# Editing a nanobody against NAD synthetase

The surface we will be looking at lies on the NH(3)-dependent NAD(+) synthetase (nadE) of Coprothermobacter proteolyticus, where a helix runs beside a beta strand and charged side chains mix with hydrophobic ones. The binder was a nanobody of 124 residues. Every structure and binding effect described here was computed, and none was measured.

Here is the target: MNTAMEETQRIEQFLRKALVSERKHGYLIGVSGGLDSAVVLKLLVQAVGKENVLGLILPDRDTEKKSTTLARSLLEQEKVPYKVISMTPLLRHLGVYKDMPLFLLPTRGLKESIVRRFYNDYTKKLNKPVFFAQWEEPPTQLPYFYEGIAYYRIKHRVRMATLYYYAEKNDYLLVGCTNLSERLIGFYVKYGDDVCDVAPIAHLYKTEVRQLSEYLSVPEDIRNRPPSPDLIPGITDEYSLGINYETLDQILAGLEEGKTAEDLKQLFPADIVELVINQVKFTQKLEGKPYMLKRA

And here is the starting nanobody: DVQLVESGGGLVQPGGSLRLSCAASGRTFSEYAVGWFRQAPGKEREFIGAISYSGDSIYYAVSEKGRFTISRDNSKNTLYLQMNSLRPEDTAVYYCAAEPGWYDLEDSSEYDYWGQGTLVTVSS

Computed backbone of the complex, before any changes:
């Protein structure tokens, strides 16, 4: 990564150029209360002005209250117009909440405890963290395995549909907040949070986004939060991955520099290195295109 | 929007019974969980219990030892709190409140809509 100042200037020019190229009036952004969307929001305001940015906060039943509070506070601080739109009625109408019987558990603490028990059981039975198991091996007969996958993925897809609806109503481009770490290991939902018109931090590792957040003066309470998709009670990014971002990004950066698996296993546990390398290879298959026949 | 109106409060002697009502307007029974809270003078608001938007699930605070029963009347969009074996410690303003999901029923900050409250006094 260039210096934070140079990288900020680069991204700002990219954002301005995209508006001109696409003949659009501004940017729509989903603000989650997490680090990546906060960094992108700051970049947008600096690039095109707060009056040309519209924020959406899209909580559902399982969204941590703190996430919505932080997202709202940031948008107010930046003086960016925004709307809060609950996804809960739409997800309930689709039947999503009945597929995962979390509604039988009366408190967040109970929901988190049960979810973590299922994740721990899956990790033991699949002999790897749940995130990696869902991509590499056929599922075993585990209760709620496919329901859990559908549960969290549909939330991203409903959010994507809502984001594009508001972008089109305003003749705005949709900006995405996916970073390079997430892209390389497939830590996103296909046809969900990976879909956008402009992706200004897709070239930066998570740890580089953190560095940029300090330069951009993102509030410390956002910068210090554990990364979380905030879709299932009790599950952070690093809990699902079984790896912290510092370690993940060092392995990914080592691969970018041409280090071999053997080189990396001298620095990191061999099983972790193999999981990451295999996942990077697998992620190359997560193209957003349907299989198509060539014209004869 | 949702509006909630409690009724049925009043003065009752220790050991007596009282039934509170919560009349809902709007879409509360089809979209929101509805809960009962109370607040005694000088104390924090206390969760009593809640019923799901479908009516299929009812949850009571652990501190409620079976003296209170939550029920509903679907034809009238009304929630009830039946209180039996009342004690002076039950003296409080009782509120019904609506929460958009079955997420964290005991956390009053999760409830978007509140009634004005109805006073229950248990005194000899």
């Amino acid at each position: 990564m260039n210096t934070a100042m140079e990288e900020t200037q680069r991204i700002e020019q990219f954002l301005r150029k995209a508006l001109v190229s696409e003949r659009k009036h501004g940017y729509l952004i989903g603000v989650s209360g997490g680090l990546d969307s906060a960094v992108v929001l700051k970049l947008l305001v600096q690039a095109v002005g707060k009056e040309n940015v519209l924020g959406l906060i899209l909580p559902d039943r399982d969204t941590e209250k703190k996430s919505t509070t932080l997202a709202r506070s940031l948008l107010e601080q930046e003086k960016v117009p925004y709307k809060v739109i609950s996804m809960t009625p739409l997800l309930r109408h689709l039947g999503v909440y009945k597929d995962m019987p979390l509604f039988l558990l009366p408190t967040r603490g109970l929901k988190e405890s049960i979810v973590r028990r299922f994740y721990n059981d899956y990790t033991k039975k699949l002999n790897k963290p749940v995130f990696f198991a869902q991509w590499e091996e056929p599922p075993t007969q585990l209760p709620y395995f496919y329901e859990g996958i559908a549960y969290y993925r549909i939330k991203h897809r409903v959010r994507m549909a809502t984001l594009y609806y508001y972008a089109e109503k305003n003749d705005y481009l949709l900006v995405g907040c996916t970073n390079l770490s997430e892209r390389l290991i497939g830590f996103y939902v296909k046809y969900g949070d990976d879909v956008c018109d402009v992706a200004p931090i897709a070239h930066l590792y998570k740890t580089e986004v953190r560095q940029l957040s300090e330069y951009l003066s993102v509030p410390e309470d956002i910068r210090n939060r554990p990364p979380s998709p905030d879709l299932i009670p009790g599950i952070t990014d690093e809990y699902s991955l079984g790896i912290n971002y510092e370690t993940l990004d060092q392995i990914l950066a080592g691969l970018e520099e041409g280090k071999t698996a053997e080189d990396l296993k001298q620095l990191f546990p061999a099983d972790i290195v193999e999981l990451v390398i295999n996942q990077v290879k697998f992620t190359q298959k997560l193209e957003g295109k349907p299989y198509m026949l060539k014209r004869a | 929007d949702v509006q909630l109106v409690e009724s049925g409060g009043g003065l009752v002697q220790p050991g007596g019974s009282l039934r509170l009502s919560c009349a809902a307007s709007g879409r509360t029974f089809s979209e929101y969980a509805v809960g009962w809270f109370r607040q005694a003078p000088g104390k924090e608001r206390e969760f009593i219990g809640a019923i799901s938007y479908s009516g299929d699930s009812i949850y009571y605070a652990v501190s409620e030892k079976g003296r209170f029963t939550i029920s509903r009347d679907n034809s009238k969009n009304t929630l009830y709190l039946q209180m039996n074996s009342l004690r002076p410690e039950d003296t409080a303003v009782y509120y019904c409140a609506a929460e958009p999901g079955w997420y964290d029923l005991e956390d009053s900050s999760e409830y978007d809509y509140w009634g004005q409250g109805t006073l229950v006094t248990v005194s000899s």

Numbering runs sequentially along each chain and follows no antibody scheme. Each mutant was compared with the best design so far, which I'll call the parent sequence. At the outset, the nanobody could not be placed reliably on the target.

## A33G/I58T

We begin with binder Ala33 in CDR1, which became glycine, and Ile58 in CDR2, which became threonine. Neither had contacts we could assign. The pair was predicted to leave binding just as poor. There was still no dependable pose, and the parent sequence stayed.

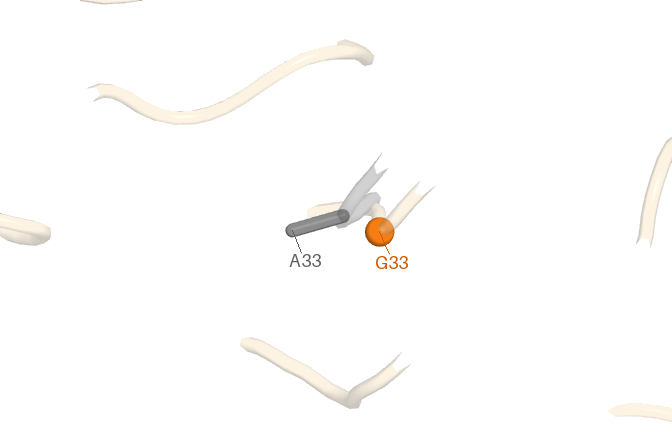
The A33G edit, with the old side chain gray and the new orange; target residues, blue in close-ups, are too distant to appear. Dashes in these pictures mark polar contacts in a single prediction; some don't hold up in repeat predictions, and the text doesn't count them.

## I58T/Y59N

This mutant gave binder Ile58 and Tyr59, both without defined partners, smaller polar side chains. The effect was computed to be neutral. The placement remained uncertain, and neither edit was kept.

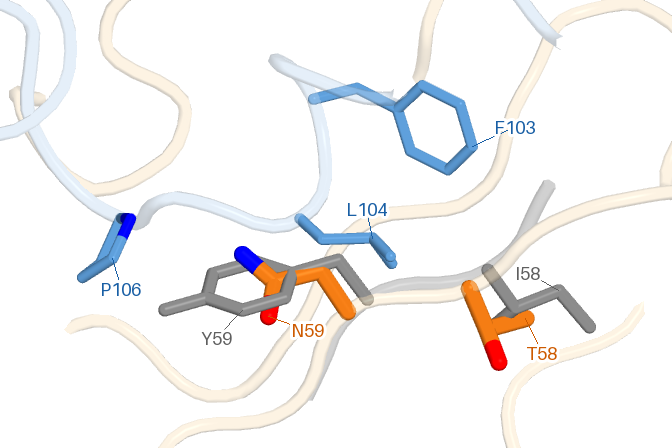
I58T/Y59N, with target Phe103, Leu104 and Pro106.

## Y53H/I58T

Next, threonine at 58 was paired with histidine in place of binder Tyr53, another CDR2 residue with no assignable contacts. This was predicted to boost binding greatly, and the mutant became the parent sequence.

Now we had a pose to read. Binder His53 rested against target Arg72 and Glu76 on the helix and hydrogen-bonded to Glu76, while Thr58 made no lasting contact. An imidazole can donate a hydrogen bond to a carboxylate while lying against an arginine, so histidine plausibly helped settle the loop, although the two edits were not separated.

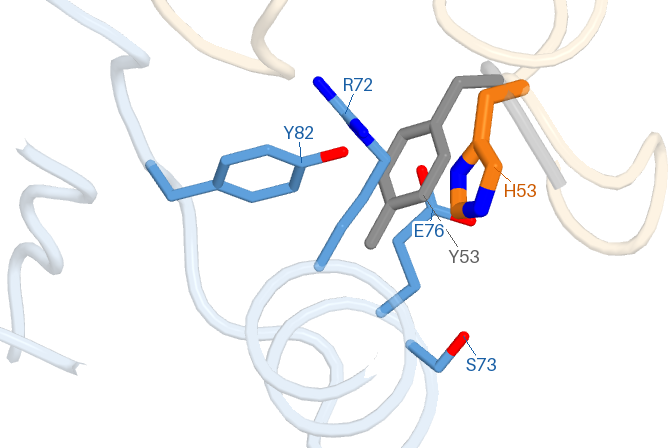
Y53H, with target Arg72, Ser73, Glu76 and Tyr82.

## H53Y/D56R

Here binder His53, the partner of target Arg72 and Glu76, returned to tyrosine, and binder Asp56, which grazed target Lys79, became arginine. The combination was computed to be strongly unfavorable and was dropped. No reliable pose remained. Losing the histidine's hydrogen bond or bringing a positive charge near the lysine could each have contributed.

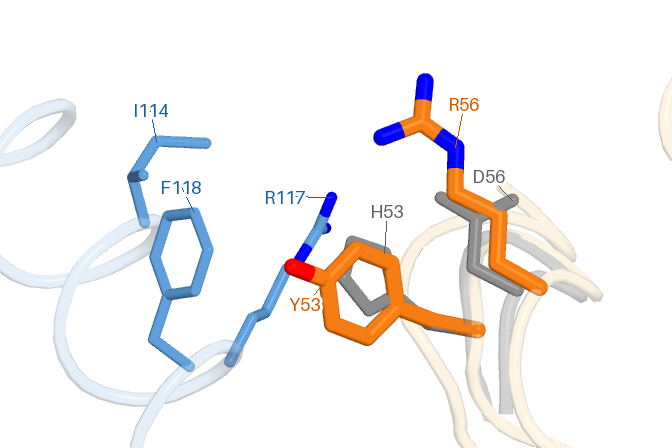
H53Y/D56R, with target Ile114, Arg117 and Phe118.

## H53W

A single edit put tryptophan where binder His53 had met the target helix. It was predicted to diminish binding sharply, so histidine stayed. The nanobody lost its defined placement, which showed that this parent sequence was sensitive to position 53 alone. Perhaps the indole could not reproduce the histidine's hydrogen bond to target Glu76.

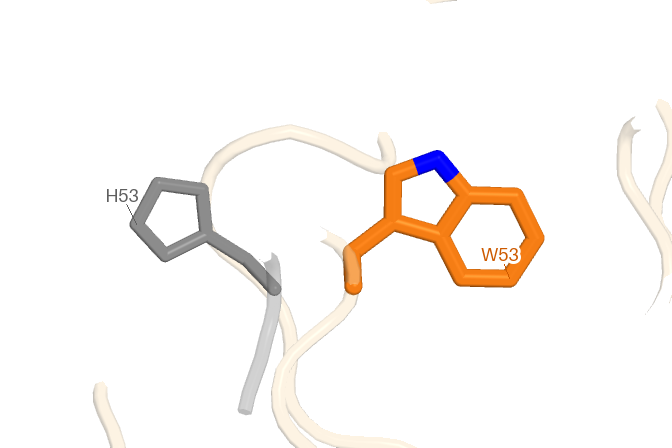
H53W, with no target residue near enough to draw.

## H53Y/W102Y

Tyrosine now replaced both binder His53, at the helix, and Trp102 in CDR3. The tryptophan had lain against target Tyr82, with a hydrogen bond joining their backbones. The pair was computed to be highly unfavorable and was set aside. No trustworthy pose emerged. A smaller ring might cover Tyr82 less well, but we cannot separate that from the edit at 53.

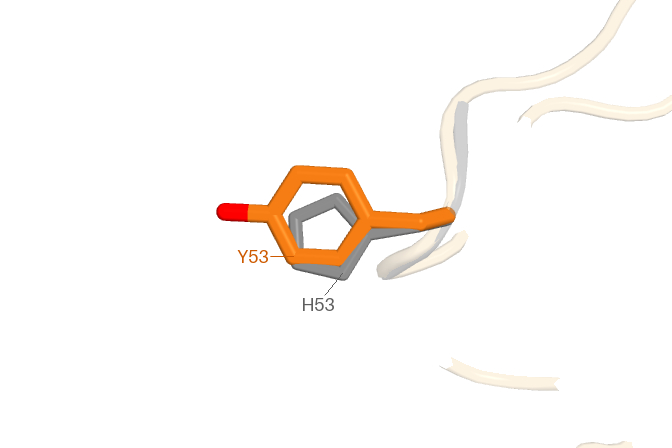
H53Y in the H53Y/W102Y mutant, with no target residue in drawing range.

## H53Y/Y103I

The same exchange at 53 came with isoleucine for binder Tyr103, which had touched target Leu54 and Lys83 and hydrogen-bonded to Asn170. Binding was predicted to diminish greatly, and the parent sequence stood. The placement was again uncertain. Isoleucine has neither the ring nor the hydroxyl of tyrosine, though the loss of histidine could also account for the result.

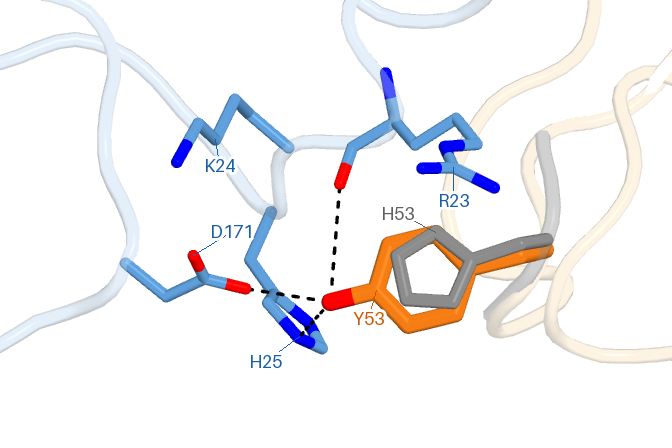
H53Y in the H53Y/Y103I mutant, with target Arg23, Lys24, His25 and Asp171.

## H53Y/Y59W

This time the exchange at the helix was joined by tryptophan for binder Tyr59, which had no regular partner on the target. The mutant was computed to be very unfavorable, gave no dependable pose and was discarded. Four mutants sharing H53Y had now behaved alike, suggesting that the shared edit was costly in those settings.

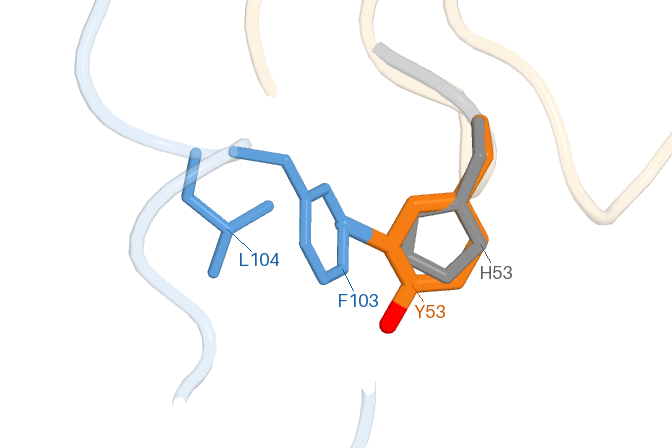
H53Y in the H53Y/Y59W mutant, with target Phe103 and Leu104.

## R27F/H53Y/E99Q/P100E/D112Q

These edits spanned all three binder loops. His53 had contacted target Arg72 and Glu76, and binder Pro100 had sat against target Val84 while its backbone hydrogen-bonded to Arg72. Binder Arg27, Glu99 and Asp112 had no persistent contacts. Together, the edits were predicted to boost binding greatly, and all five entered the parent sequence.

Binder Glu100 formed a salt bridge with target Arg72, stayed against Val84 and made a backbone-to-backbone hydrogen bond with that valine. Binder Tyr53 lay against target Arg72 and Glu76 and hydrogen-bonded to the backbone of Ser73. Phe27, Gln99 and Gln112 of the binder found no steady partners. Elsewhere, binder Glu31 came against target Arg72, binder Ser57 lost its hydrogen bond to target Lys79, and binder Asp56 ended up near the like charge of target Glu76.

Glutamate at 100 is a tempting explanation, since it supplies both a negative charge and the backbone NH that proline lacks. A better anchored CDR3 might also explain why tyrosine now suited position 53. But no mutant isolated that edit, so the credit belongs to the set.

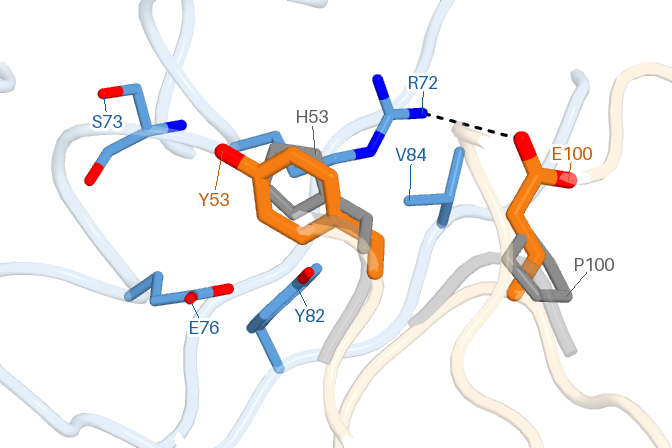
H53Y/P100E, with target Arg72, Ser73, Glu76, Tyr82 and Val84.

## S30D/Y111W/Q112R

Binder Ser30, Tyr111 and Gln112, none in steady contact with the target, became aspartate, tryptophan and arginine. Predicted binding was about unchanged, and the edits were left behind. The new residues did not engage the target either. Around target Glu76, binder Ser57 gained a hydrogen bond, Ser54 lost one and Asp56 was no longer close, apparently with little net effect.

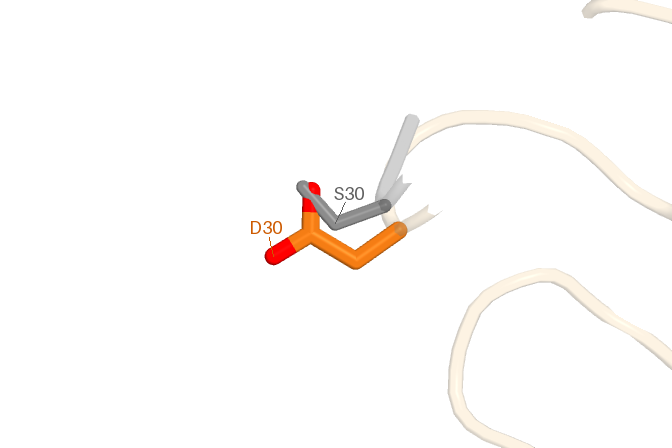
S30D in the S30D/Y111W/Q112R mutant, with no target residue near enough to show.

## S30D

Aspartate was then tried alone at binder Ser30, which had no stable target contact. The edit was computed to be roughly neutral and was not kept. The aspartate also lacked a partner, which probably explains why its charge mattered so little.

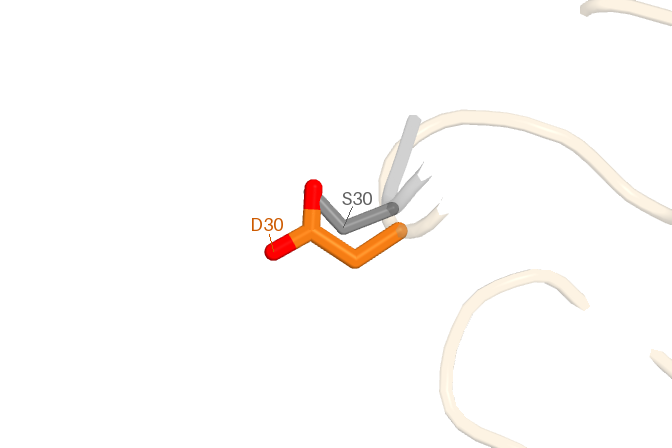
S30D alone, with no target residue in drawing range.

## T28N/D56G

Binder Thr28, without a lasting contact, became asparagine, and binder Asp56, near target Glu76, became glycine. The pair was predicted to boost binding slightly and was carried forward. Asn28 just brushed target Lys65, and Gly56 only grazed Glu76. Relief of repulsion between two carboxylates is a reasonable inference, though either edit may have contributed.

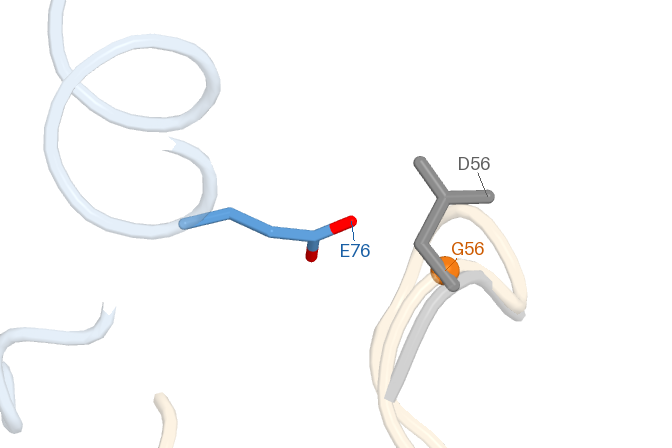
D56G, with target Glu76.

## E31T

Threonine replaced binder Glu31, which had rested against target Arg72. The edit was computed to make little difference, so the parent sequence kept glutamate. Thr31 touched the same arginine, suggesting that this contact did not depend on a negative charge.

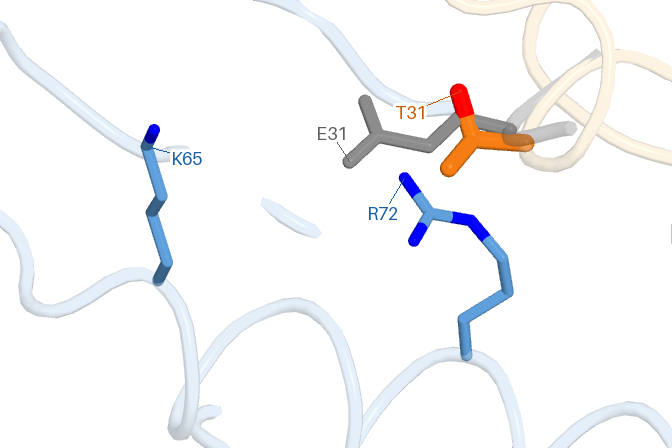
E31T, with target Lys65 and Arg72.

## G101I

Binder Gly101 in CDR3, which lightly touched target Tyr82, Lys83 and Val84, became isoleucine. This was predicted to diminish binding greatly, and glycine stayed. The nanobody could no longer be placed with confidence. Both neighbors of Gly101 had made backbone hydrogen bonds to the target strand, so a branched side chain may have crowded the strand or disfavored the loop shape needed there.

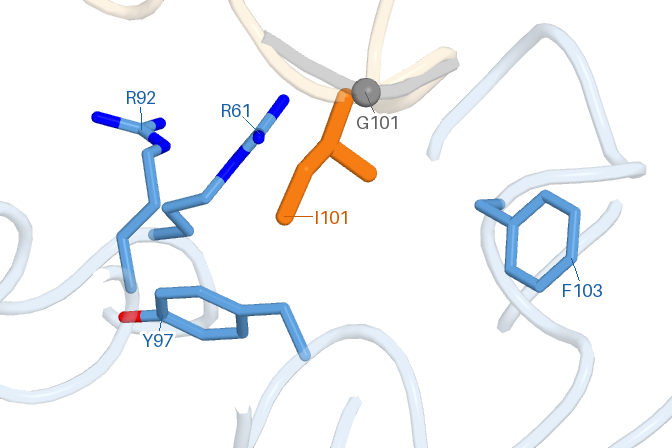
G101I, with target Arg61, Arg92, Tyr97 and Phe103.

## The resulting design

The best design overall carried R27F/T28N/D56G/I58T/E99Q/P100E/D112Q, with position 53 back at its original tyrosine. Its predicted binding was far better than that of the starting nanobody, and its interface was modelled with moderate confidence.

Here is its sequence: DVQLVESGGGLVQPGGSLRLSCAASGFNFSEYAVGWFRQAPGKEREFIGAISYSGGSTYYAVSEKGRFTISRDNSKNTLYLQMNSLRPEDTAVYYCAAQEGWYDLEDSSEYQYWGQGTLVTVSS

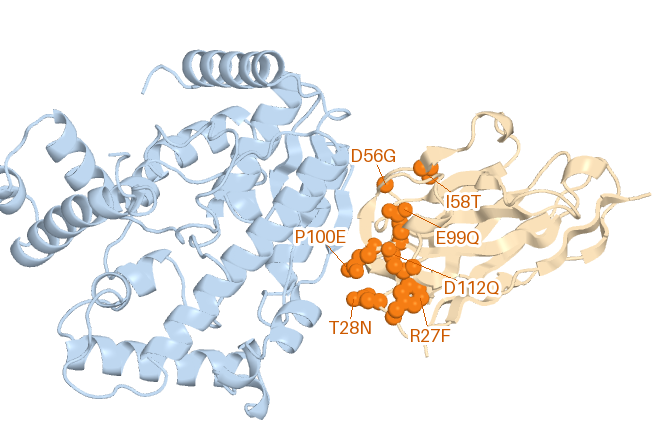
The whole complex, with the target pale blue, the binder pale orange and side chains that differ from the start as orange spheres.

## What this target wants

Along the target strand, the predictions favored a CDR3 that pairs backbone to backbone. Binder position 100 carried an acidic side chain for target Arg72 and a backbone able to bond with Val84, and position 101 favored glycine over isoleucine. Aromatic residues followed, with binder Trp102 on target Tyr82 and binder Tyr103 reaching target Leu54, Lys83 and Asn170, though neither was edited alone. Binder Glu110 added a salt bridge to target Lys83.

At the helix, the predictions favored a hydrogen-bonding ring at binder position 53, histidine or tyrosine depending on the surrounding sequence. Small hydroxyl side chains, binder Ser52 and Ser54, bonded to target Glu76, while binder position 31 accepted glutamate or threonine against Arg72.

The computed results argued against bulk at 101, against tryptophan at 53 in the setting tested and, more tentatively, against an acidic residue at 56 beside target Glu76. They also cautioned against judging a residue apart from its company, since tyrosine at 53 appeared both in designs with no reliable pose and in the one predicted to bind best.